# Refining an antibody Fv against PilN

The target is the fimbrial assembly protein PilN from Candidatus Electrothrix marina.

Target sequence: MPTSLDLHVTRLIVDQDSVELTGTTDAFKNVNTIKSLLAESDRYADVNIVSATNGKEGEGIRFEIKLQLAGAEGENP

Starting heavy (HC) and light (LC) variable domains, each numbered sequentially: VH: QVQLQQSGAELVKPGASVKLSCKASGYTSLYFRFYWVKQRPGQGLEWIGEILLADGKTNFNEKFKSKATLTVDKSSSTAYMQLSSLTSEDSAVYYCTRKYSLRYWGQGTLVTVSA VL: DIQMTQSPASLSVSVGETVTITCRASENIEYLLAWYQQKQGKSPQLLVYAADLLADGVPSRFSGSGSGTQYSLKINSLQSEDFGSYYCQHTYNYPRTFGGGTKLEIK

In silico complex, binder last:
Amino acid sequence: MPTSLDLHVTRLIVDQDSVELTGTTDAFKNVNTIKSLLAESDRYADVNIVSATNGKEGEGIRFEIKLQLAGAEGENP
Amino acid sequence: QVQLQQSGAELVKPGASVKLSCKASGYTSLYFRFYWVKQRPGQGLEWIGEILLADGKTNFNEKFKSKATLTVDKSSSTAYMQLSSLTSEDSAVYYCTRKYSLRYWGQGTLVTVSA
Amino acid sequence: DIQMTQSPASLSVSVGETVTITCRASENIEYLLAWYQQKQGKSPQLLVYAADLLADGVPSRFSGSGSGTQYSLKINSLQSEDFGSYYCQHTYNYPRTFGGGTKLEIK
């Protein structure tokens, strides 16, 4: 369990079988922590970091993560 | 708590095939992914590959791509690994696991390939 | 493939000592590294994921650290139940290779 995680979600783009999550955080390491936590959740077929870059002064690290939904036919119980 | 129950030990001859099973019990979802790991006696761990319960899509260690075939049965939440053209190098304990960080492990299945 | 080089291969220590095991990746793995403990005759168990996150139920005497290509598992005040084998694994890309292992033995 991380002690704290600086995470600010700025955009959510929903496509037919994926979700793109854009946000900011205060360290590059946090982007990988966020990926790991999402991947452990069993809510997504895949979790991939699309980009992580320095933002403008004061913005911290800007990141984009793509969450892939499986082509599952039914609902989970 | 999720539990992973693997099939029993196998004693087989070179050139044969064997099909190992791993049944998940407790809560499961269609985004449930099974991972397979090989451990030869007295040696380390090798990642074989993974399969998603929902659609059967796989990612493999290339080393095992021609040796192992992964399948799933959604209705029983069971994963299978078939090992083909067995040689003595295939004698090992095979684990199934789940979670991205391999948090839950089955008890392992011993496969012994003996002439 | 990303190669994981673990050191030392074996280590003989006494209860109460502090131990550090290292894992070096052939490429930057961006903190996506896990540590496992395997006691003799048992399945491996997850200790640490994402380089420094402890799995549930793991004692606080275990800690992970590192960045880039170099990572470490530290065991403070070693207990008798800590003897066994330790493996690192990267989770950065495919294949998700393991290190060669470190056998931790009682002195």

All structures here are computer models, and the binding outcomes are predictions drawn from them, not measurements.

## 1. HC Leu52His and LC Leu53Tyr

HC Leu52, in CDR-H2, rested against target Ala45, and LC Leu53, in CDR-L2, against target Pro2. Replacing both made the candidate rank far worse than the starting design. No reliable pose emerged. These nonpolar contacts may suit leucine better than rings with polar groups, but either substitution could have been responsible.

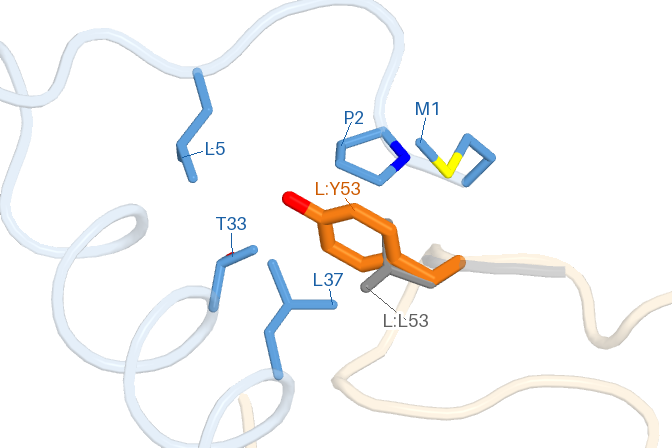
LC Leu53Tyr is overlaid on the earlier pose near target Pro2, Thr33 and Leu37, with the old side chain gray, the new one orange and target residues blue. In every panel, a dashed line is a polar contact in that particular model; the text follows the consensus of the predictions, so the two can differ.

## 2. HC Arg103Lys and LC Leu32Tyr

HC Arg103, in CDR-H3, formed a salt bridge with target Glu40, while LC Leu32, in CDR-L1, lay against target Asn32 and Lys35. The candidate was predicted to bind far worse, and its placement was uncertain. Lysine keeps arginine's charge but lacks its broad hydrogen-bonding group, which may have mattered.

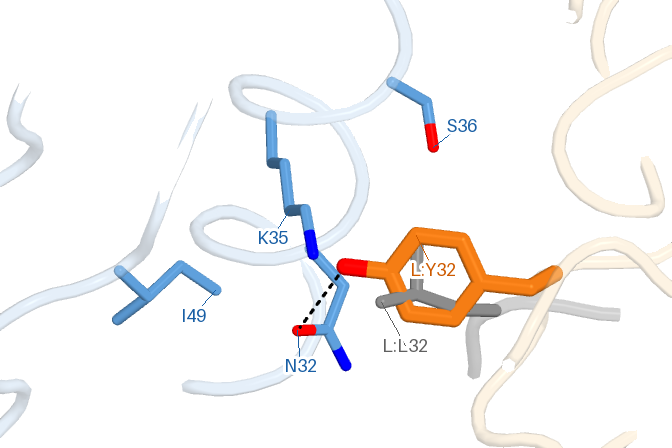
LC Leu32Tyr is shown with target Asn32, Lys35 and Ser36.

## 3. HC unchanged, LC Leu32His and Leu53Phe

Rings replaced the LC leucines that touched target Asn32 and Lys35 (Leu32) and Pro2 (Leu53). This candidate ranked far worse, so the starting design stayed. Without a dependable pose, contacts offered no explanation, though both candidates with an aromatic at LC 53 had now fared poorly.

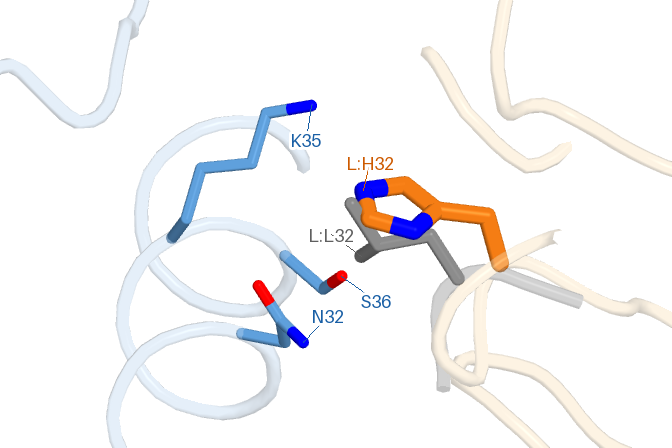
LC Leu32His is shown with target Asn32, Lys35 and Ser36.

## 4. HC Phe32Met and LC Leu32Tyr

HC Phe32, in CDR-H1, had no consistent target contact; LC Leu32 leaned on target Asn32 and Lys35. Together the substitutions were predicted to strengthen binding, giving a new best design so far.

LC Tyr32 kept that packing and added a hydrogen bond to target Asn32, while HC Met32 grazed target Asp42. Either could have helped. Tyrosine's acceptance here cast suspicion on HC Arg103Lys in candidate 2.

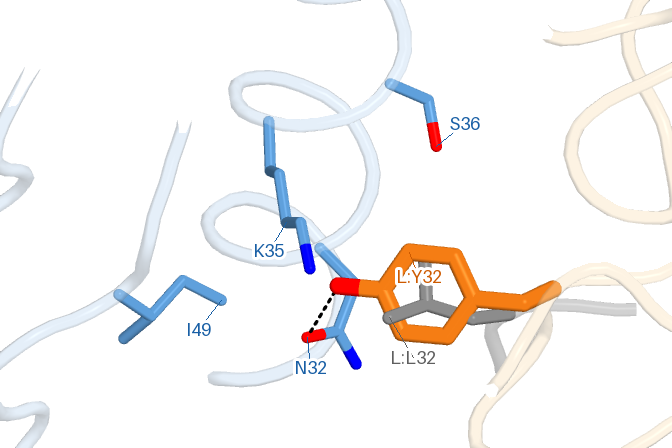
LC Leu32Tyr is shown beside target Asn32, Lys35 and Ser36.

## 5. HC Tyr100Met and LC Glu30Met

HC Tyr100 sat against target Ala39, and the backbone of LC Glu30 hydrogen-bonded to target Asn32. The double methionine candidate ranked worse. HC Met100 still reached Ala39, but LC Met30 only brushed Asn32. Losing the hydrogen bond or the aromatic ring may have loosened the fit.

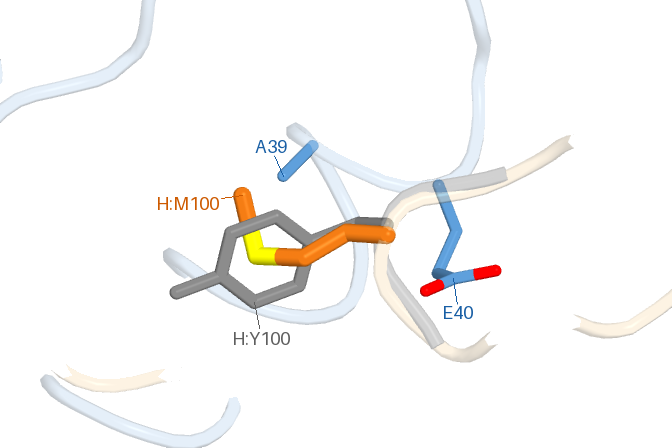
HC Tyr100Met is shown with target Ala39 and Glu40.

## 6. HC Met32Arg and Ser101His

HC Met32 lightly touched target Asp42, and HC Ser101 hydrogen-bonded to target Glu40 through backbone and side chain. Predicted binding weakened.

HC Arg32 hydrogen-bonded to target Asp42 and Arg43, and HC His101 kept a side-chain bond to Glu40. However, the pose shifted: HC Ser29 lost target Asp42, and HC Tyr31 lost target Arg43 and Tyr44. The larger side chains apparently gained contacts at their neighbors' expense.

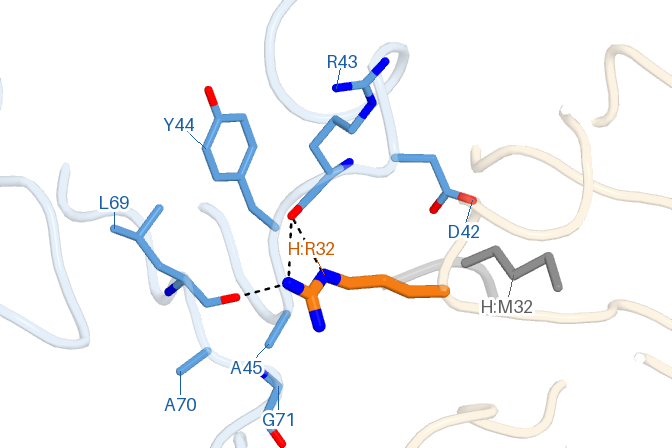
HC Met32Arg is shown with target Asp42, Arg43 and Tyr44.

## 7. HC Tyr100Arg and LC Tyr32Leu

HC Tyr100 contacted target Ala39; LC Tyr32 hydrogen-bonded to target Asn32 and lay along Lys35. The candidate ranked far worse and could not be placed reliably. Leucine had supported a pose in the starting design, so arginine, a charged group beside nonpolar Ala39, was the likelier but unproven cause.

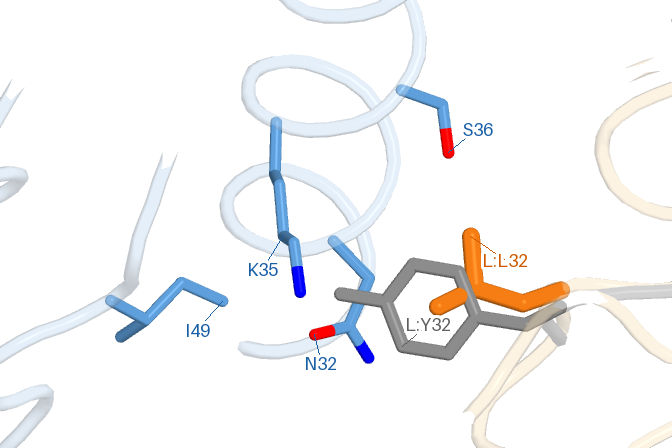
LC Tyr32Leu is overlaid on the earlier pose near target Asn32 and Lys35.

## 8. HC Asp55Asn

HC Asp55, in CDR-H2, made no lasting contact with the target. Its neutral counterpart ranked about the same and was not kept. The asparagine touched target Asn76 and Pro77, but this terminal tail may be too mobile to offer much.

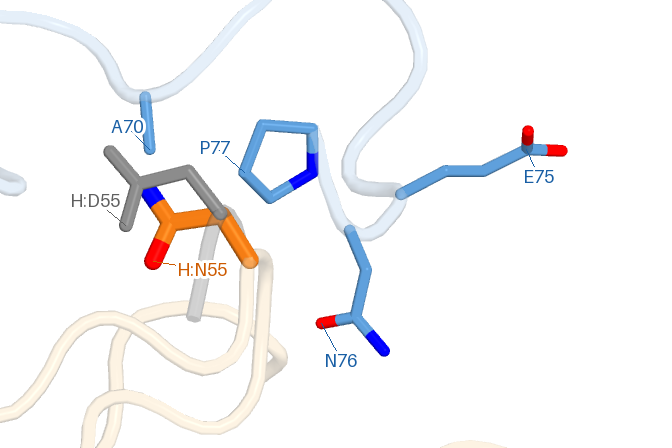
HC Asp55Asn is shown with target Glu75, Asn76 and Pro77.

## 9. HC Leu30Met and LC Tyr31Gly

In the best design so far, HC Leu30 had no stable target contact, whereas LC Tyr31 rested on target Lys29 and Asn32. The candidate was predicted to bind worse. HC Met30 skimmed target Ala72, and LC Gly31 held nothing. Removing the ring from the target's helix was the more plausible cost.

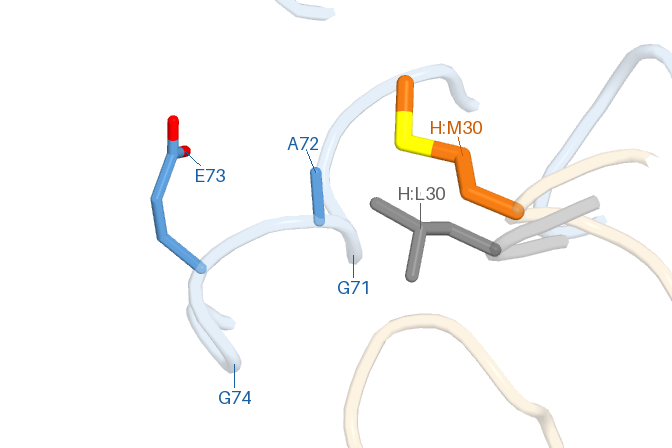
HC Leu30Met is shown with target Gly71, Ala72 and Glu73.

## 10. LC Tyr32Asp

LC Tyr32 packed against target Asn32 and Lys35 and hydrogen-bonded to the former. With aspartate there, the candidate ranked better and became the best design so far.

LC Asp32 kept the hydrogen bond and formed a salt bridge with target Lys35, while the backbone of LC Ala50 gained a hydrogen bond to target Lys29. Charge pairing probably more than repaid the lost packing in this setting.

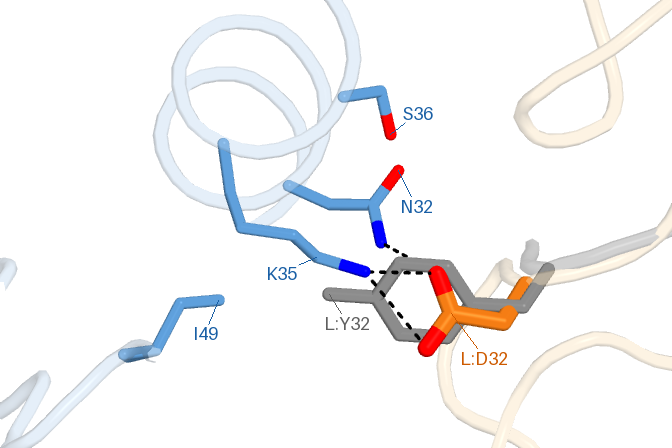
LC Tyr32Asp is shown with target Asn32, Lys35 and Ser36.

## 11. HC Tyr31Asn and LC Thr91Gln

HC Tyr31 covered target Asp42 through Ala45, plus Leu69 and Ala70, and hydrogen-bonded to the Ala70 backbone. LC Thr91, in CDR-L3, had no regular target contact. The pair was predicted to strengthen binding and was carried forward.

HC Asn31 hydrogen-bonded to the backbones of target Asp42, Arg43 and Ala70. HC Arg33 gained a salt bridge with target Asp46, and HC Tyr100 gained hydrogen bonds to target Lys35 and Glu40, though LC Asp32 lost its bond to target Asn32. A small amide seemed well suited to exposed loop backbone, but LC Gln91, still without steady contact, may have contributed indirectly.

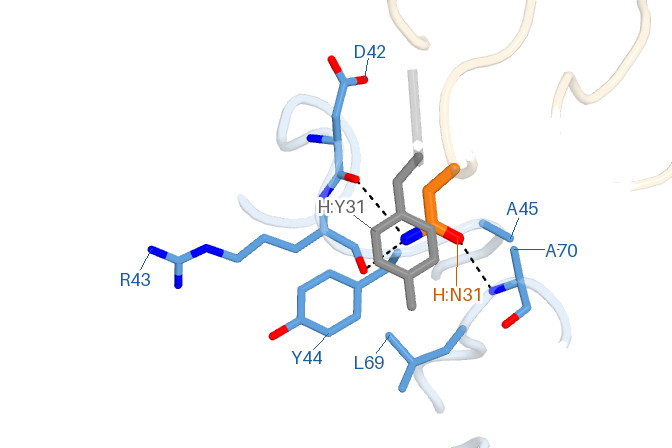
HC Tyr31Asn is shown with target Asp42, Arg43, Tyr44 and Ala70.

## 12. HC Asn31Phe and Lys99Gly

HC Asn31 bonded to the target's loop backbone, and HC Lys99 contacted target Glu40 and formed a salt bridge with Asp42. This candidate ranked worse. HC Phe31 preserved the packing without the hydrogen bonds, HC Gly99 scarcely reached Glu40, and HC Arg33 lost target Asp46. Packing alone apparently could not replace these polar interactions.

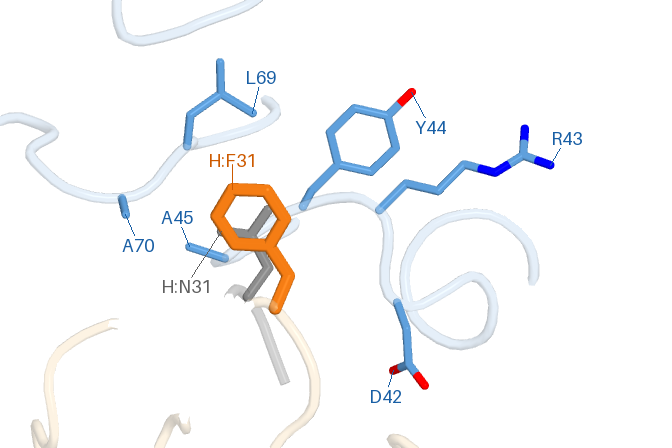
HC Asn31Phe is shown with target Asp42, Arg43, Tyr44 and Ala70.

## 13. LC Asp32Tyr

LC Asp32 was paired with target Lys35. Restoring tyrosine left predicted binding about the same, so aspartate stayed. The tyrosine regained its packing and its hydrogen bond to target Asn32, but the salt bridge disappeared, as did HC Tyr100's bond to Lys35. Aspartate's earlier advantage thus seemed to depend on the surrounding sequence.

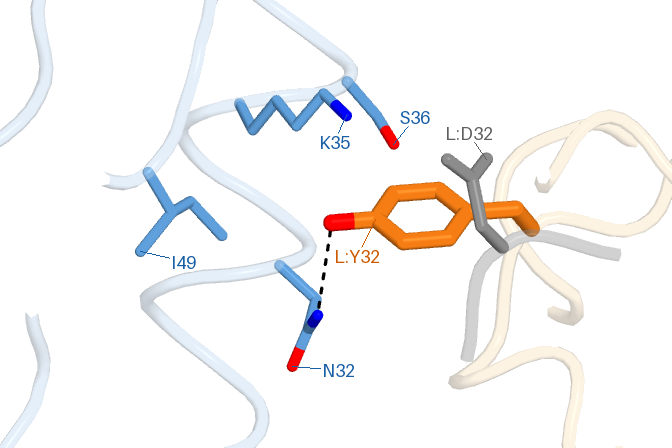
LC Asp32Tyr is shown with target Asn32, Lys35 and Ser36.

## 14. LC Ala50Lys

LC Ala50, in CDR-L2, hydrogen-bonded through its backbone to target Lys29. With lysine, the candidate was predicted to bind far worse.

LC Lys50 lay against target Asn32, Thr33 and Ser36, hydrogen-bonding to the last. Yet the Lys29 bond vanished, along with HC Tyr100's bonds to target Lys35 and Glu40 and HC Asn31's to target Asp42. A long, positive side chain probably crowded this lysine-bearing helix or was repelled by it.

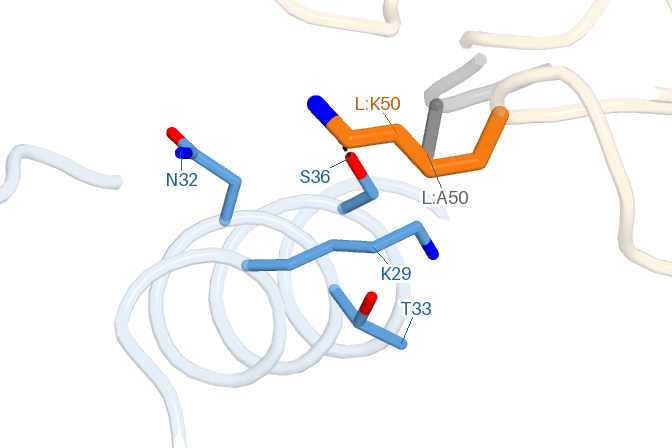
LC Ala50Lys is shown with target Lys29, Asn32, Thr33 and Ser36.

## 15. HC Arg103Tyr and LC Asp32Glu

HC Arg103 formed a salt bridge with target Glu40, and LC Asp32 with target Lys35. The candidate ranked far worse. LC Glu32 maintained its pairing, but HC Tyr103 made no steady contact, and HC Lys99 lost target Glu40 and Asp42. As in candidate 2, losing arginine was the likelier cause, although it was never tested alone.

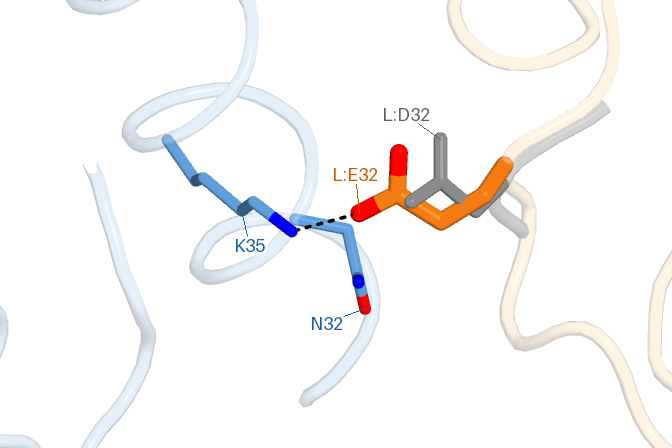
LC Asp32Glu is shown with target Asn32 and Lys35.

## The final design

Candidate 11 was the best overall, carrying HC Tyr31Asn and Phe32Met with LC Leu32Asp and Thr91Gln. It ranked far better than the start, with a confidently modeled interface.

Final sequences: VH: QVQLQQSGAELVKPGASVKLSCKASGYTSLNMRFYWVKQRPGQGLEWIGEILLADGKTNFNEKFKSKATLTVDKSSSTAYMQLSSLTSEDSAVYYCTRKYSLRYWGQGTLVTVSA VL: DIQMTQSPASLSVSVGETVTITCRASENIEYDLAWYQQKQGKSPQLLVYAADLLADGVPSRFSGSGSGTQYSLKINSLQSEDFGSYYCQHQYNYPRTFGGGTKLEIK

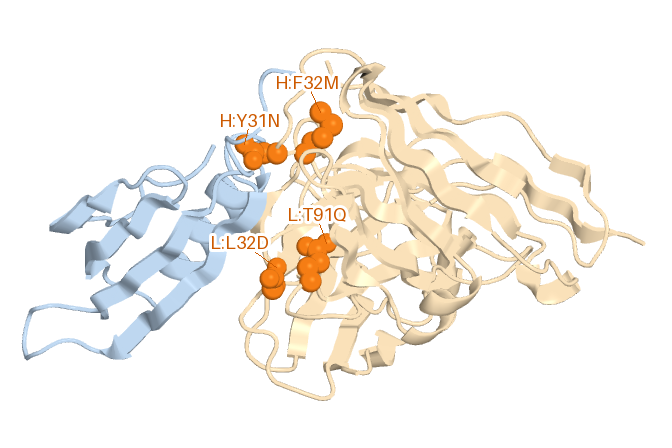
The final complex is shown with the target pale blue, the binder pale orange and the substituted side chains as orange spheres.

## What PilN wants from a binder

The predictions favor complementary charges. On the target's acidic side, HC Arg103 pairs with Glu40, HC Arg98 and Lys99 with Asp42, and HC Arg33 with Asp46. On its basic side, LC Asp52 pairs with Lys29 and LC Asp32 with Lys35, although tyrosine at LC 32 ranked similarly in the final background.

The models also favor small polar residues at HC 31, for the target's loop backbone, and at HC 101, for target Glu40. Tyrosines at HC 100 and LC 31 rest on the target's helix, and leucines at HC 52 and LC 53 supply modest packing.

The clearest thing to avoid is lysine at LC 50, where alanine fits. Paired substitutions also argue, less directly, against replacing HC Arg103 or Tyr100, trimming HC Lys99 or LC Tyr31 to glycine, and placing aromatics at LC 53. New contacts did not improve predicted binding when they displaced an established hydrogen-bond network.